A protein surface made mostly of β-strands poses a double chemical problem: a binder must cover scattered hydrophobic side chains while leaving the polar groups between them, including the backbone at strand edges, with hydrogen-bonding partners. Here that surface belongs to a lipocalin family protein from Flavobacteriaceae.

Target sequence, possibly one domain of the protein: MKKFNFLFIALTLVLTACSSDDNDNSNDPGDVNGELIGIWDAVDVLYSGDTVIEVAGQTIVTDFVGESYDVDFTLEFSENPNEFVSEGQYSVELTSTTLGQEQVFDVPNLEFVGDGTWTRDGSQLTTVSNGDEGTMTILELTNTTLRLRYQTVEVINNQGTLNTTTIDLETIYSRM

Starting minibinder, 77 residues: QREEIRKFFAFLVDRFVEIFLRLRDTDDPEERRELLRELNRVARAMIVYQILTADRPFGHVSISDDRLYALFFPRFR

Predicted starting complex, target first:
């Protein structure tokens, strides 16, 4: 099963004119030596993804990118025991393209809540919440900044139509 | 409620496929324009599904049923 991450990197370069300049070339392990414990204020949530539908010998792709606005949520890590709590809300503006047709639209006021346990192995952070385990990559952890990346791919067979949905999510936090 | 949202996504995919097949087969420029417009609306709803249902390691979107319905059916009202 292949990830579509290389295509996403190319799209990220296109978005550089609209968002932060990049070429942050992937991570330096030294950038993850800060303290995870504490309360983190979310700064930005960056989305990219696509849905690939295979039908009648053709492949149809709807892709999207998005960036949050009106961000107001927090993530707290504690230890002994290792627990996290998150809560708050944010909105997202999305740009999508299907068969050459572009549209821009919003998903406003997404309320975000969660709690569970965590473990860490180097740059990999694993959480368990309601019995669901998730693993993400710490891209940066300093005294003031936490940057996380989460990728997921879901394949759904819908009565013989194969749908592959890919989401790449990057969240950026500042220590409170 | 996840089961209901997944069934709705399956409906959106079926609708997407139906519109695409008609779009491929039509010679009428007016019908093609209308089909593209409708395809775009279905694609939007599919993206809203992805945003609302994506697994997140720190939790999930908490949203009322009425708002969830409005996000998936903005055109159908």
């Amino acid at each position: 099963m292949k990830k579509f991450n290389f295509l996403f990197i190319a799209l990220t370069l296109v978005l550089t004119a609209c968002s932060s300049d990049d070429n942050d070339n992937s991570n330096d392990p030294g950038d993850v030596n800060g303290e995870l414990i504490g309360i983190w204020d979310a700064v930005d949530v960056l989305y990219s993804g696509d849905t690939v539908i295979e039908v009648a010998g053709q492949t149809i792709v709807t892709d999207f990118v998005g960036e949050s606005y009106d961000v107001d949520f927090t993530l707290e890590f504690s230890e002994n025991p290792n627990e996290f709590v998150s809560e708050g809300q944010y909105s997202v503006e999305l740009t999508s393209t299907t068969l050459g047709q572009e549209q821009v639209f919003d998903v406003p006021n997404l309320e975000f809540v969660g709690d569970g346990t965590w473990t860490r192995d180097g740059s990999q952070l694993t959480t368990v919440s309601n019995g669901d385990e998730g693993t993400m990559t710490i891209l940066e952890l300093t005294n003031t900044t936490l940057r996380l990346r989460y990728q997921t791919v879901e394949v759904i067979n819908n009565q013989g139509t194969l749908n592959t949905t890919t989401i790449d999510l990057e969240t950026i936090y500042s220590r409170m | 409620q996840r089961e209901e949202i997944r069934k709705f996504f399956a409906f959106l995919v079926d609708r997407f496929v139906e519109i695409f097949l008609r779009l491929r087969d039509t010679d009428d420029p007016e019908e093609r324009r209308e089909l593209l417009r409708e395809l775009n609306r279905v694609a939007r709803a599919m993206i809203v599904y992805q945003i609302l249902t994506a697994d997140r390691p720190f939790g999930h979107v908490s949203i009322s049923d009425d708002r969830l319905y409005a996000l998936f059916f903005p055109r159908f009202r």

The binder meets the target with three helices, a loop and a short strand. Each round mutates the best design so far, called the parent sequence, and is compared with it. All structures and outcomes are computed predictions, with no experimental check.

## Round 1: F20M+S62H

F20M+S62H leaves predicted binding about unchanged. In helix 1, methionine keeps the phenylalanine's hydrophobic contacts with target I60 and L99 but loses Q58. Binder strand position 62 bonds to target E111 backbone to backbone, which histidine does as readily as serine.

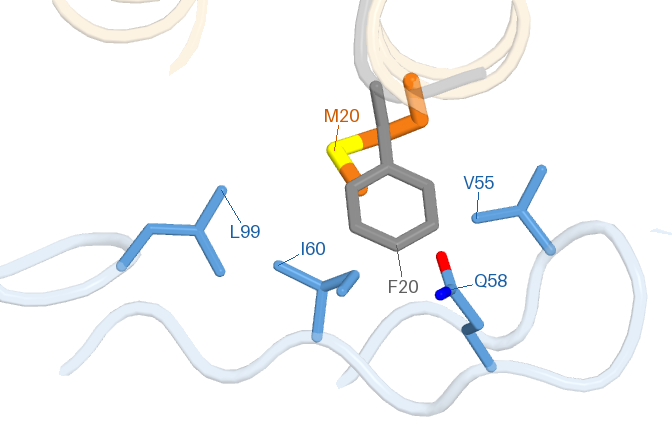
F20M beside target V55, Q58, I60 and L99, with the old side chain gray, the new one orange and target residues blue. In every panel, a dashed line is a polar contact in that particular model; the description keeps to bonds found in a majority of the models.

## Round 2: N40L+H60D

With N40L+H60D, predicted affinity increases, and both mutations enter the parent sequence. In helix 2, leucine preserves the backbone hydrogen bond to target Q103 and adds packing against T98 and Q101. Binder D60 pairs with target V113 as histidine did. The added packing may explain the gain, though the mutations are not tested separately.

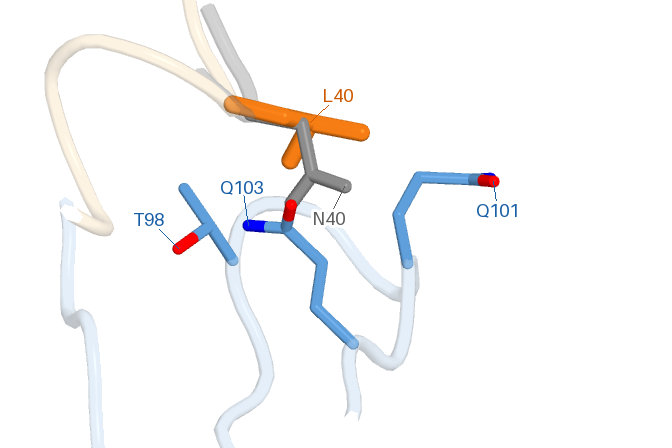
N40L with target T98, Q101 and Q103.

## Round 3: L36Q+S62H

L36Q+S62H is predicted to be harmless, but is not kept. Glutamine gives up the leucine's contact between helix 2 and target Q101, suggesting that it contributes little. Binder H62 again maintains the strand pairing.

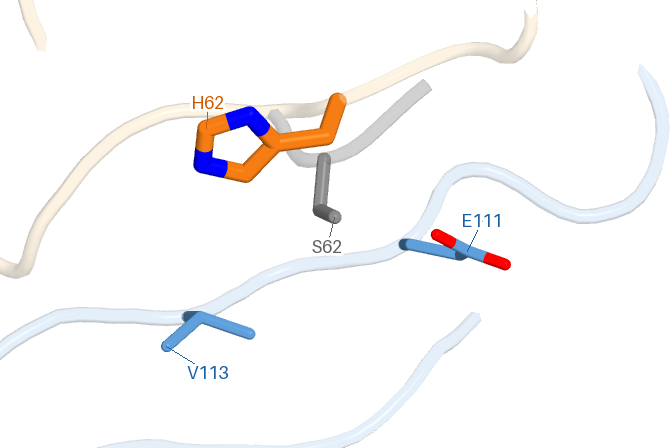
S62H with target E111 and V113.

## Round 4: F20M+R44W

Predicted affinity decreases sharply with F20M+R44W. In helix 2, tryptophan loses the arginine's hydrogen bond to target Q103 and its contact with F105. Binder L40 also loses its backbone bond to Q103, while M20 retains only target Q58, leaving V55, I60 and L99. Since F20M was tolerated earlier, the bulky tryptophan is the likelier cause.

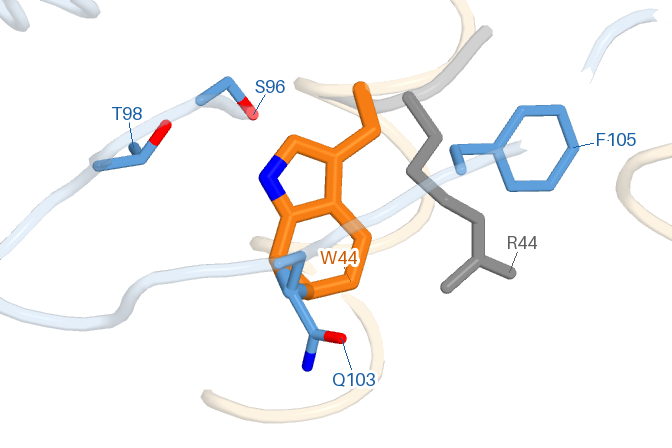
R44W with target S96, T98, Q103 and F105.

## Round 5: A10I+L71F

A10I+L71F ranks level with the parent sequence. In helix 1, isoleucine reaches target I156, where alanine only grazed N158. In helix 3, phenylalanine stays against target V107 and exchanges P108 for F105. The larger hydrophobic side chains bring no net benefit.

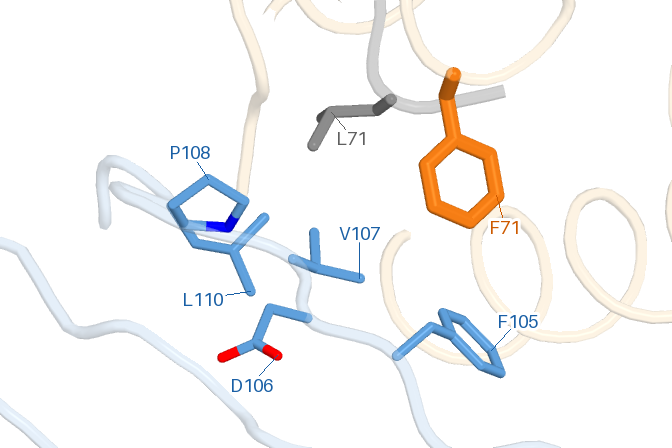
L71F with target F105, V107, P108 and L110.

## Round 6: L52R+R67L

Predicted binding is essentially unchanged by L52R+R67L. Binder position 52 loses only a marginal contact with target L110. In helix 3, L67 lies against target V107 and P108, replacing the arginine's hydrogen bonds to the P108 and N109 backbone. New bonds from binder D55 to target Y47 and Y90 may compensate.

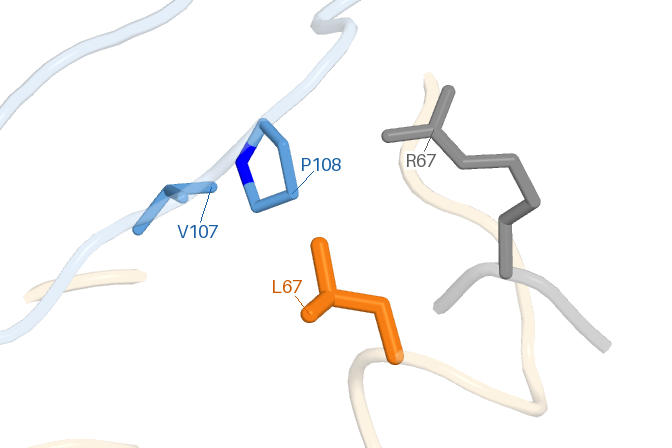
R67L near target V107 and P108, with the old binder superimposed on the new pose.

## Round 7: R44Y+R56H

R44Y+R56H is predicted to be harmful. Tyrosine keeps contact with target F105, but the bonds from binder positions 44 and 40 to target Q103 disappear, as they did with tryptophan. An aromatic ring here may disturb how helix 2 sits. The loop could also contribute, since H56 trades a hydrogen bond to target Y47 for packing against F112.

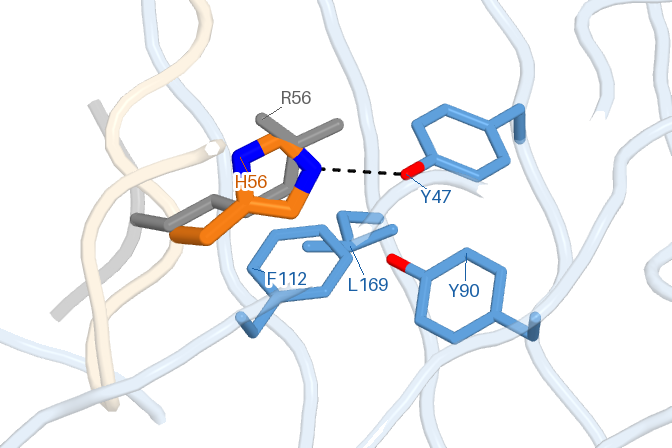
R56H with target Y47, Y90, F112 and L169.

## Round 8: I51V+D60E

I51V+D60E has little effect on predicted affinity. Although one carbon smaller, valine in helix 2 still reaches target Y47 and L94. Glutamate preserves both the negative charge and the backbone pairing with target V113.

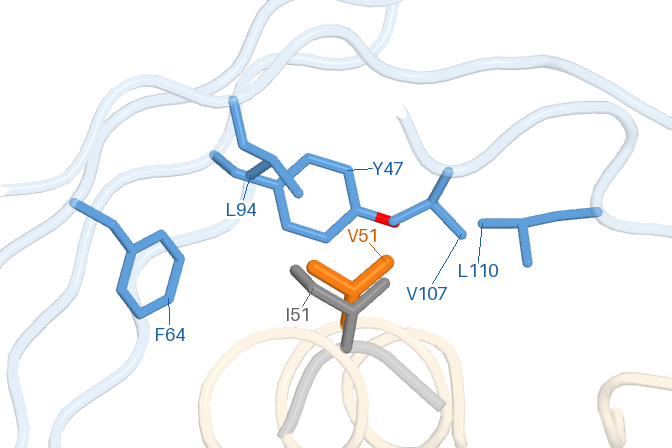
I51V with target Y47, F64, L94, V107 and L110.

## Round 9: F58M+L71F

F58M+L71F ranks about the same as the parent sequence. Flexible and nonpolar, methionine fits the pocket that held the loop's phenylalanine, lined by target L75, F77, F84 and M136. Binder F71 loses the leucine's contacts with target V107 and P108 and finds no stable replacement.

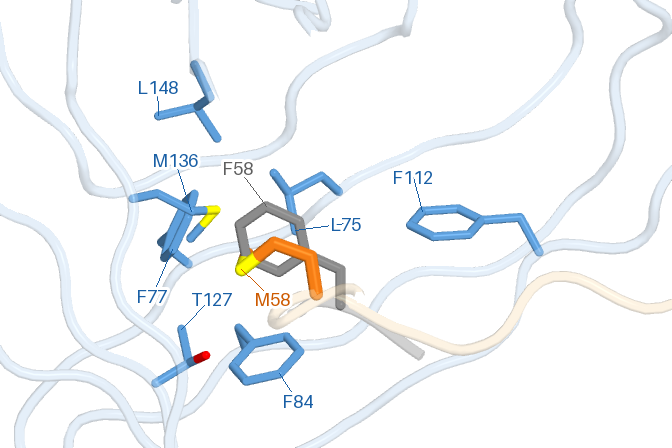
F58M among target L75, F77, F84, F112, T127, M136 and L148.

## Round 10: A43S+S62R

With A43S+S62R, predicted binding holds steady. Alanine in helix 2 only brushed target T62 and T98, whereas the serine hydroxyl bonds to Q103. That bond may merely repay the cost of taking the hydroxyl out of water. Binder R62 keeps the backbone pairing with target E111.

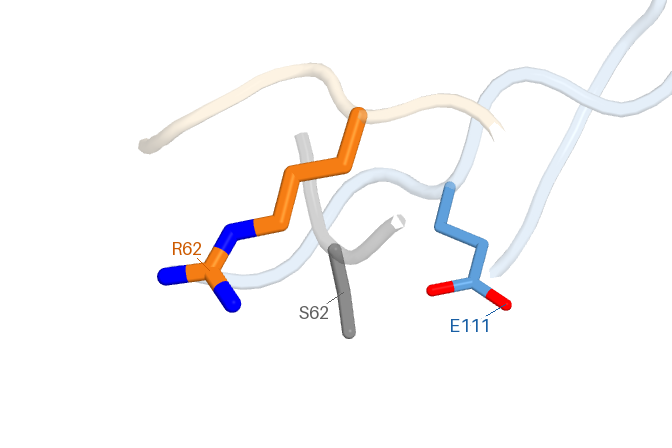
S62R beside target E111.

## Round 11: R67T+L71F

R67T+L71F is predicted to be harmless, without earning a place in the parent sequence. Threonine touches target P108 but lacks the arginine's hydrogen bonds, while position 71 shifts from target V107 and P108 to F105. Helix 3 seems to accept several arrangements.

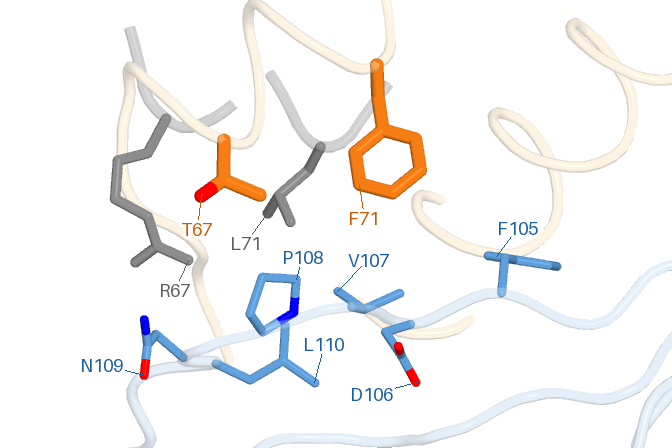
R67T+L71F along target residues F105 to L110.

## Round 12: R67K+L71E

Predicted affinity is higher with R67K+L71E, and both mutations are carried forward. Neither new side chain contacts the target consistently, so the old interactions with V107, P108 and N109 are lost. Elsewhere, binder M46, V61 and I63 gain contacts with target T51, L110 and V107, respectively. The binder may settle differently, but the contacts do not clearly explain the gain.

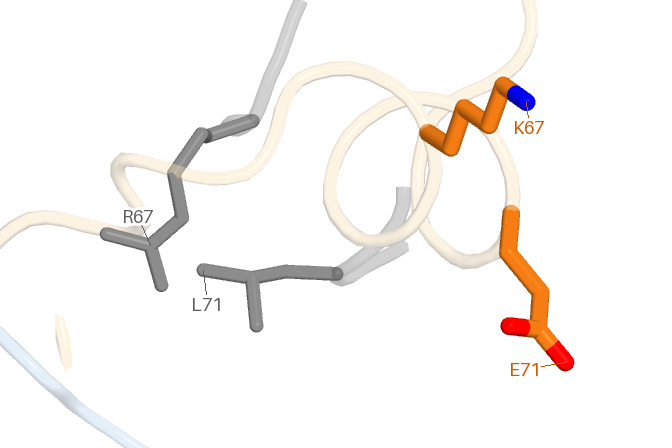
R67K+L71E, with the old binder superimposed on the new pose and no target residue near enough to draw.

## Round 13: I47V+F58M

I47V+F58M improves predicted binding and joins the parent sequence. Valine loses target T62 but keeps F64, L94 and F105. Nearby, binder V48 now reaches target F105, and binder Q50 and I51 reach F64. M58 stays in its pocket, with less extensive packing and no backbone bond to target S86. F58M was part of a neutral pair earlier, so the smaller valine may be letting helix 2 sit closer, although no variant isolates it.

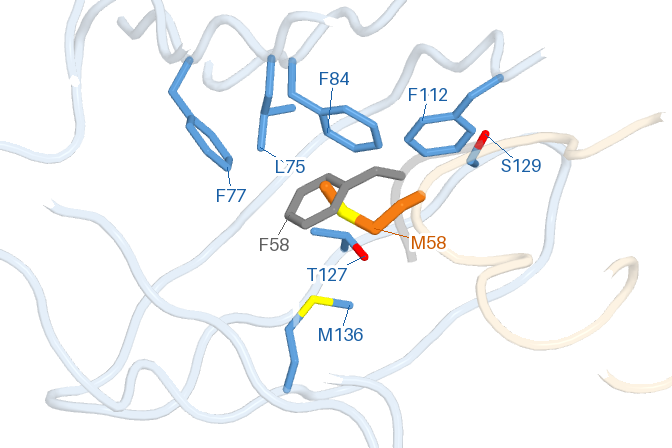
F58M among target L75, F77, F84, F112, T127, S129 and M136.

## Round 14: V61E+L68M

V61E+L68M ranks lower. The strand's valine rested against target L110 and F112; glutamate leaves L110 and hydrogen-bonds to Y47 and Y90. Those bonds probably fail to repay the burial of a charge. The loss of target P108 by binder position 68 may also matter.

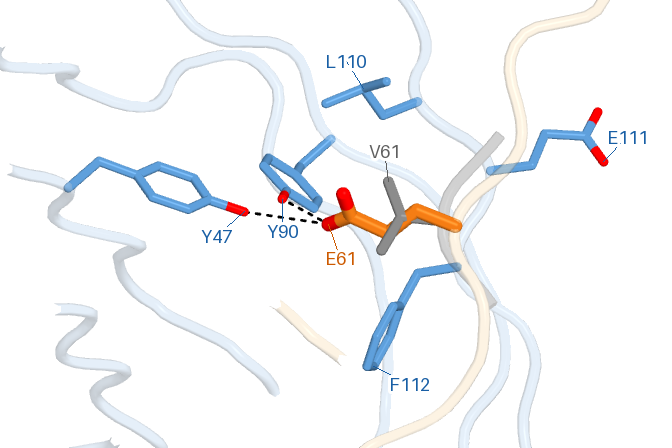
V61E with target Y47, Y90, L110, E111 and F112.

## Round 15: V61L+S62R

Predicted affinity stays about the same with V61L+S62R. Leucine retains target L110 and F112 and adds Y90, consistent with a preference for nonpolar side chains here. The backbone pairing at binder position 62 again survives.

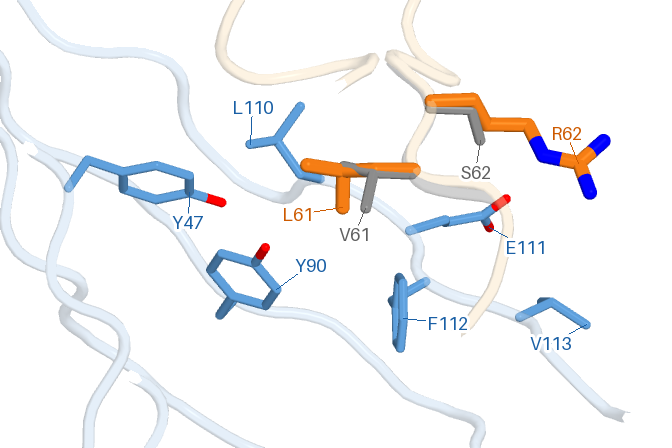
V61L+S62R with target Y47, Y90 and L110 to V113.

## Round 16: V13I+A43S

V13I+A43S makes no clear difference to predicted binding. In helix 1, isoleucine keeps target N163 and exchanges I53 for I156 and T161. Serine again bonds to target Q103, while binder R6 loses its salt bridge to target E154. Gains and losses may cancel.

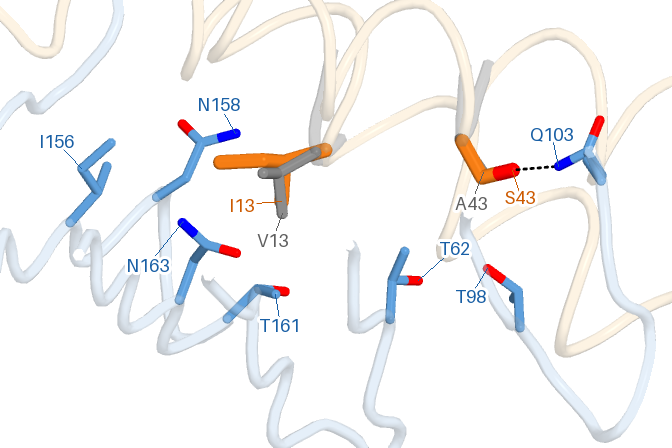
V13I+A43S with target T98, Q103, I156, T161 and N163.

## Round 17: R24M+A43R

Predicted binding is reduced by R24M+A43R. Methionine in helix 1 loses the arginine's hydrogen bond to target Q58. Where alanine sat against target T98, R43 extends to bond with T62, N163 and the T51 backbone. Salt bridges from binder R2 and R6 to target D132 and E154 vanish, suggesting that the long side chain displaces helix 1, though either mutation could be responsible.

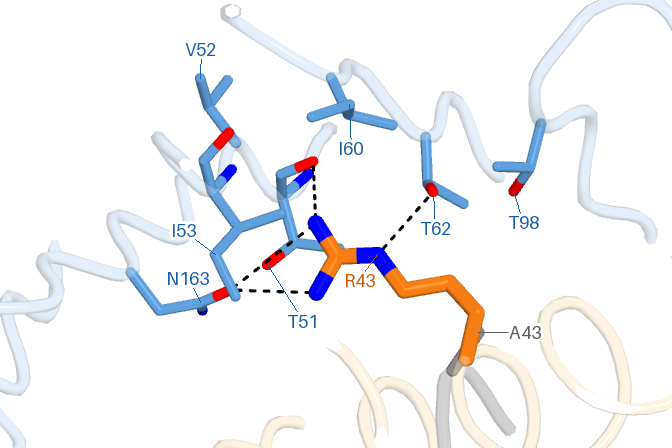
A43R with target T51, I53, T62, T98 and N163.

## Round 18: F20M+R56Y

With F20M+R56Y, predicted affinity is lower. Tyrosine bonds to target Y47 and touches L169, but cannot replace the arginine's salt bridge to D132. The bridges from binder R2 and R6 also disappear, and M20 loses target V55 and Q58. Lost charge pairing is a plausible cause, alongside thinner packing.

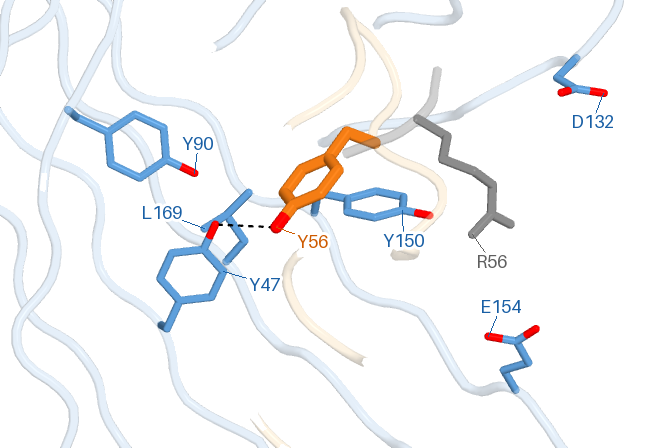
R56Y with target Y47, D132, E154 and L169.

## The final design

The best design comes from round 13. It carries N40L+I47V+F58M+H60D+R67K+L71E, ranks far higher than the start and has a confidently predicted interface.

Final sequence: QREEIRKFFAFLVDRFVEIFLRLRDTDDPEERRELLRELLRVARAMVVYQILTADRPMGDVSISDDKLYAEFFPRFR

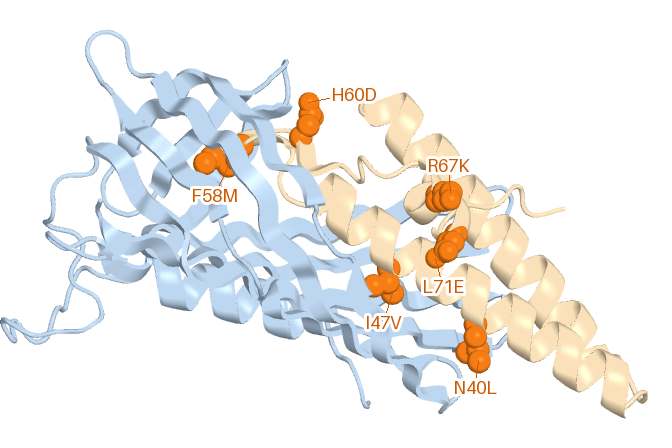
The final complex, with the target pale blue, the binder pale orange and side chains that differ from the start as orange spheres.

## What this target wants

The predictions favor broad hydrophobic coverage. Binder F16, V17 and F20 cover the patch around target I53, V55 and I60, while V47 and I51 meet target F64 and L94. Binder position 40 suits leucine, 58 accepts methionine or phenylalanine, and 61 accepts valine or leucine. Because mutations come in pairs, these individual preferences remain inferences.

Polar contacts complete the modelled interface. Binder positions 60 and 62 pair with the target through their backbones and tolerate several side chains. Arginines at 2, 6 and 56 meet target D132 and E154, and binder R24 bonds to target Q58. Lysine at 67 and glutamate at 71 are favored together without steady target contacts.

The predictions argue against aromatic residues at binder positions 44 and 56, a long charged side chain at 43 and a negative charge at 61. They favor preserving the existing fit over adding bulk or hydrogen bonds at its expense.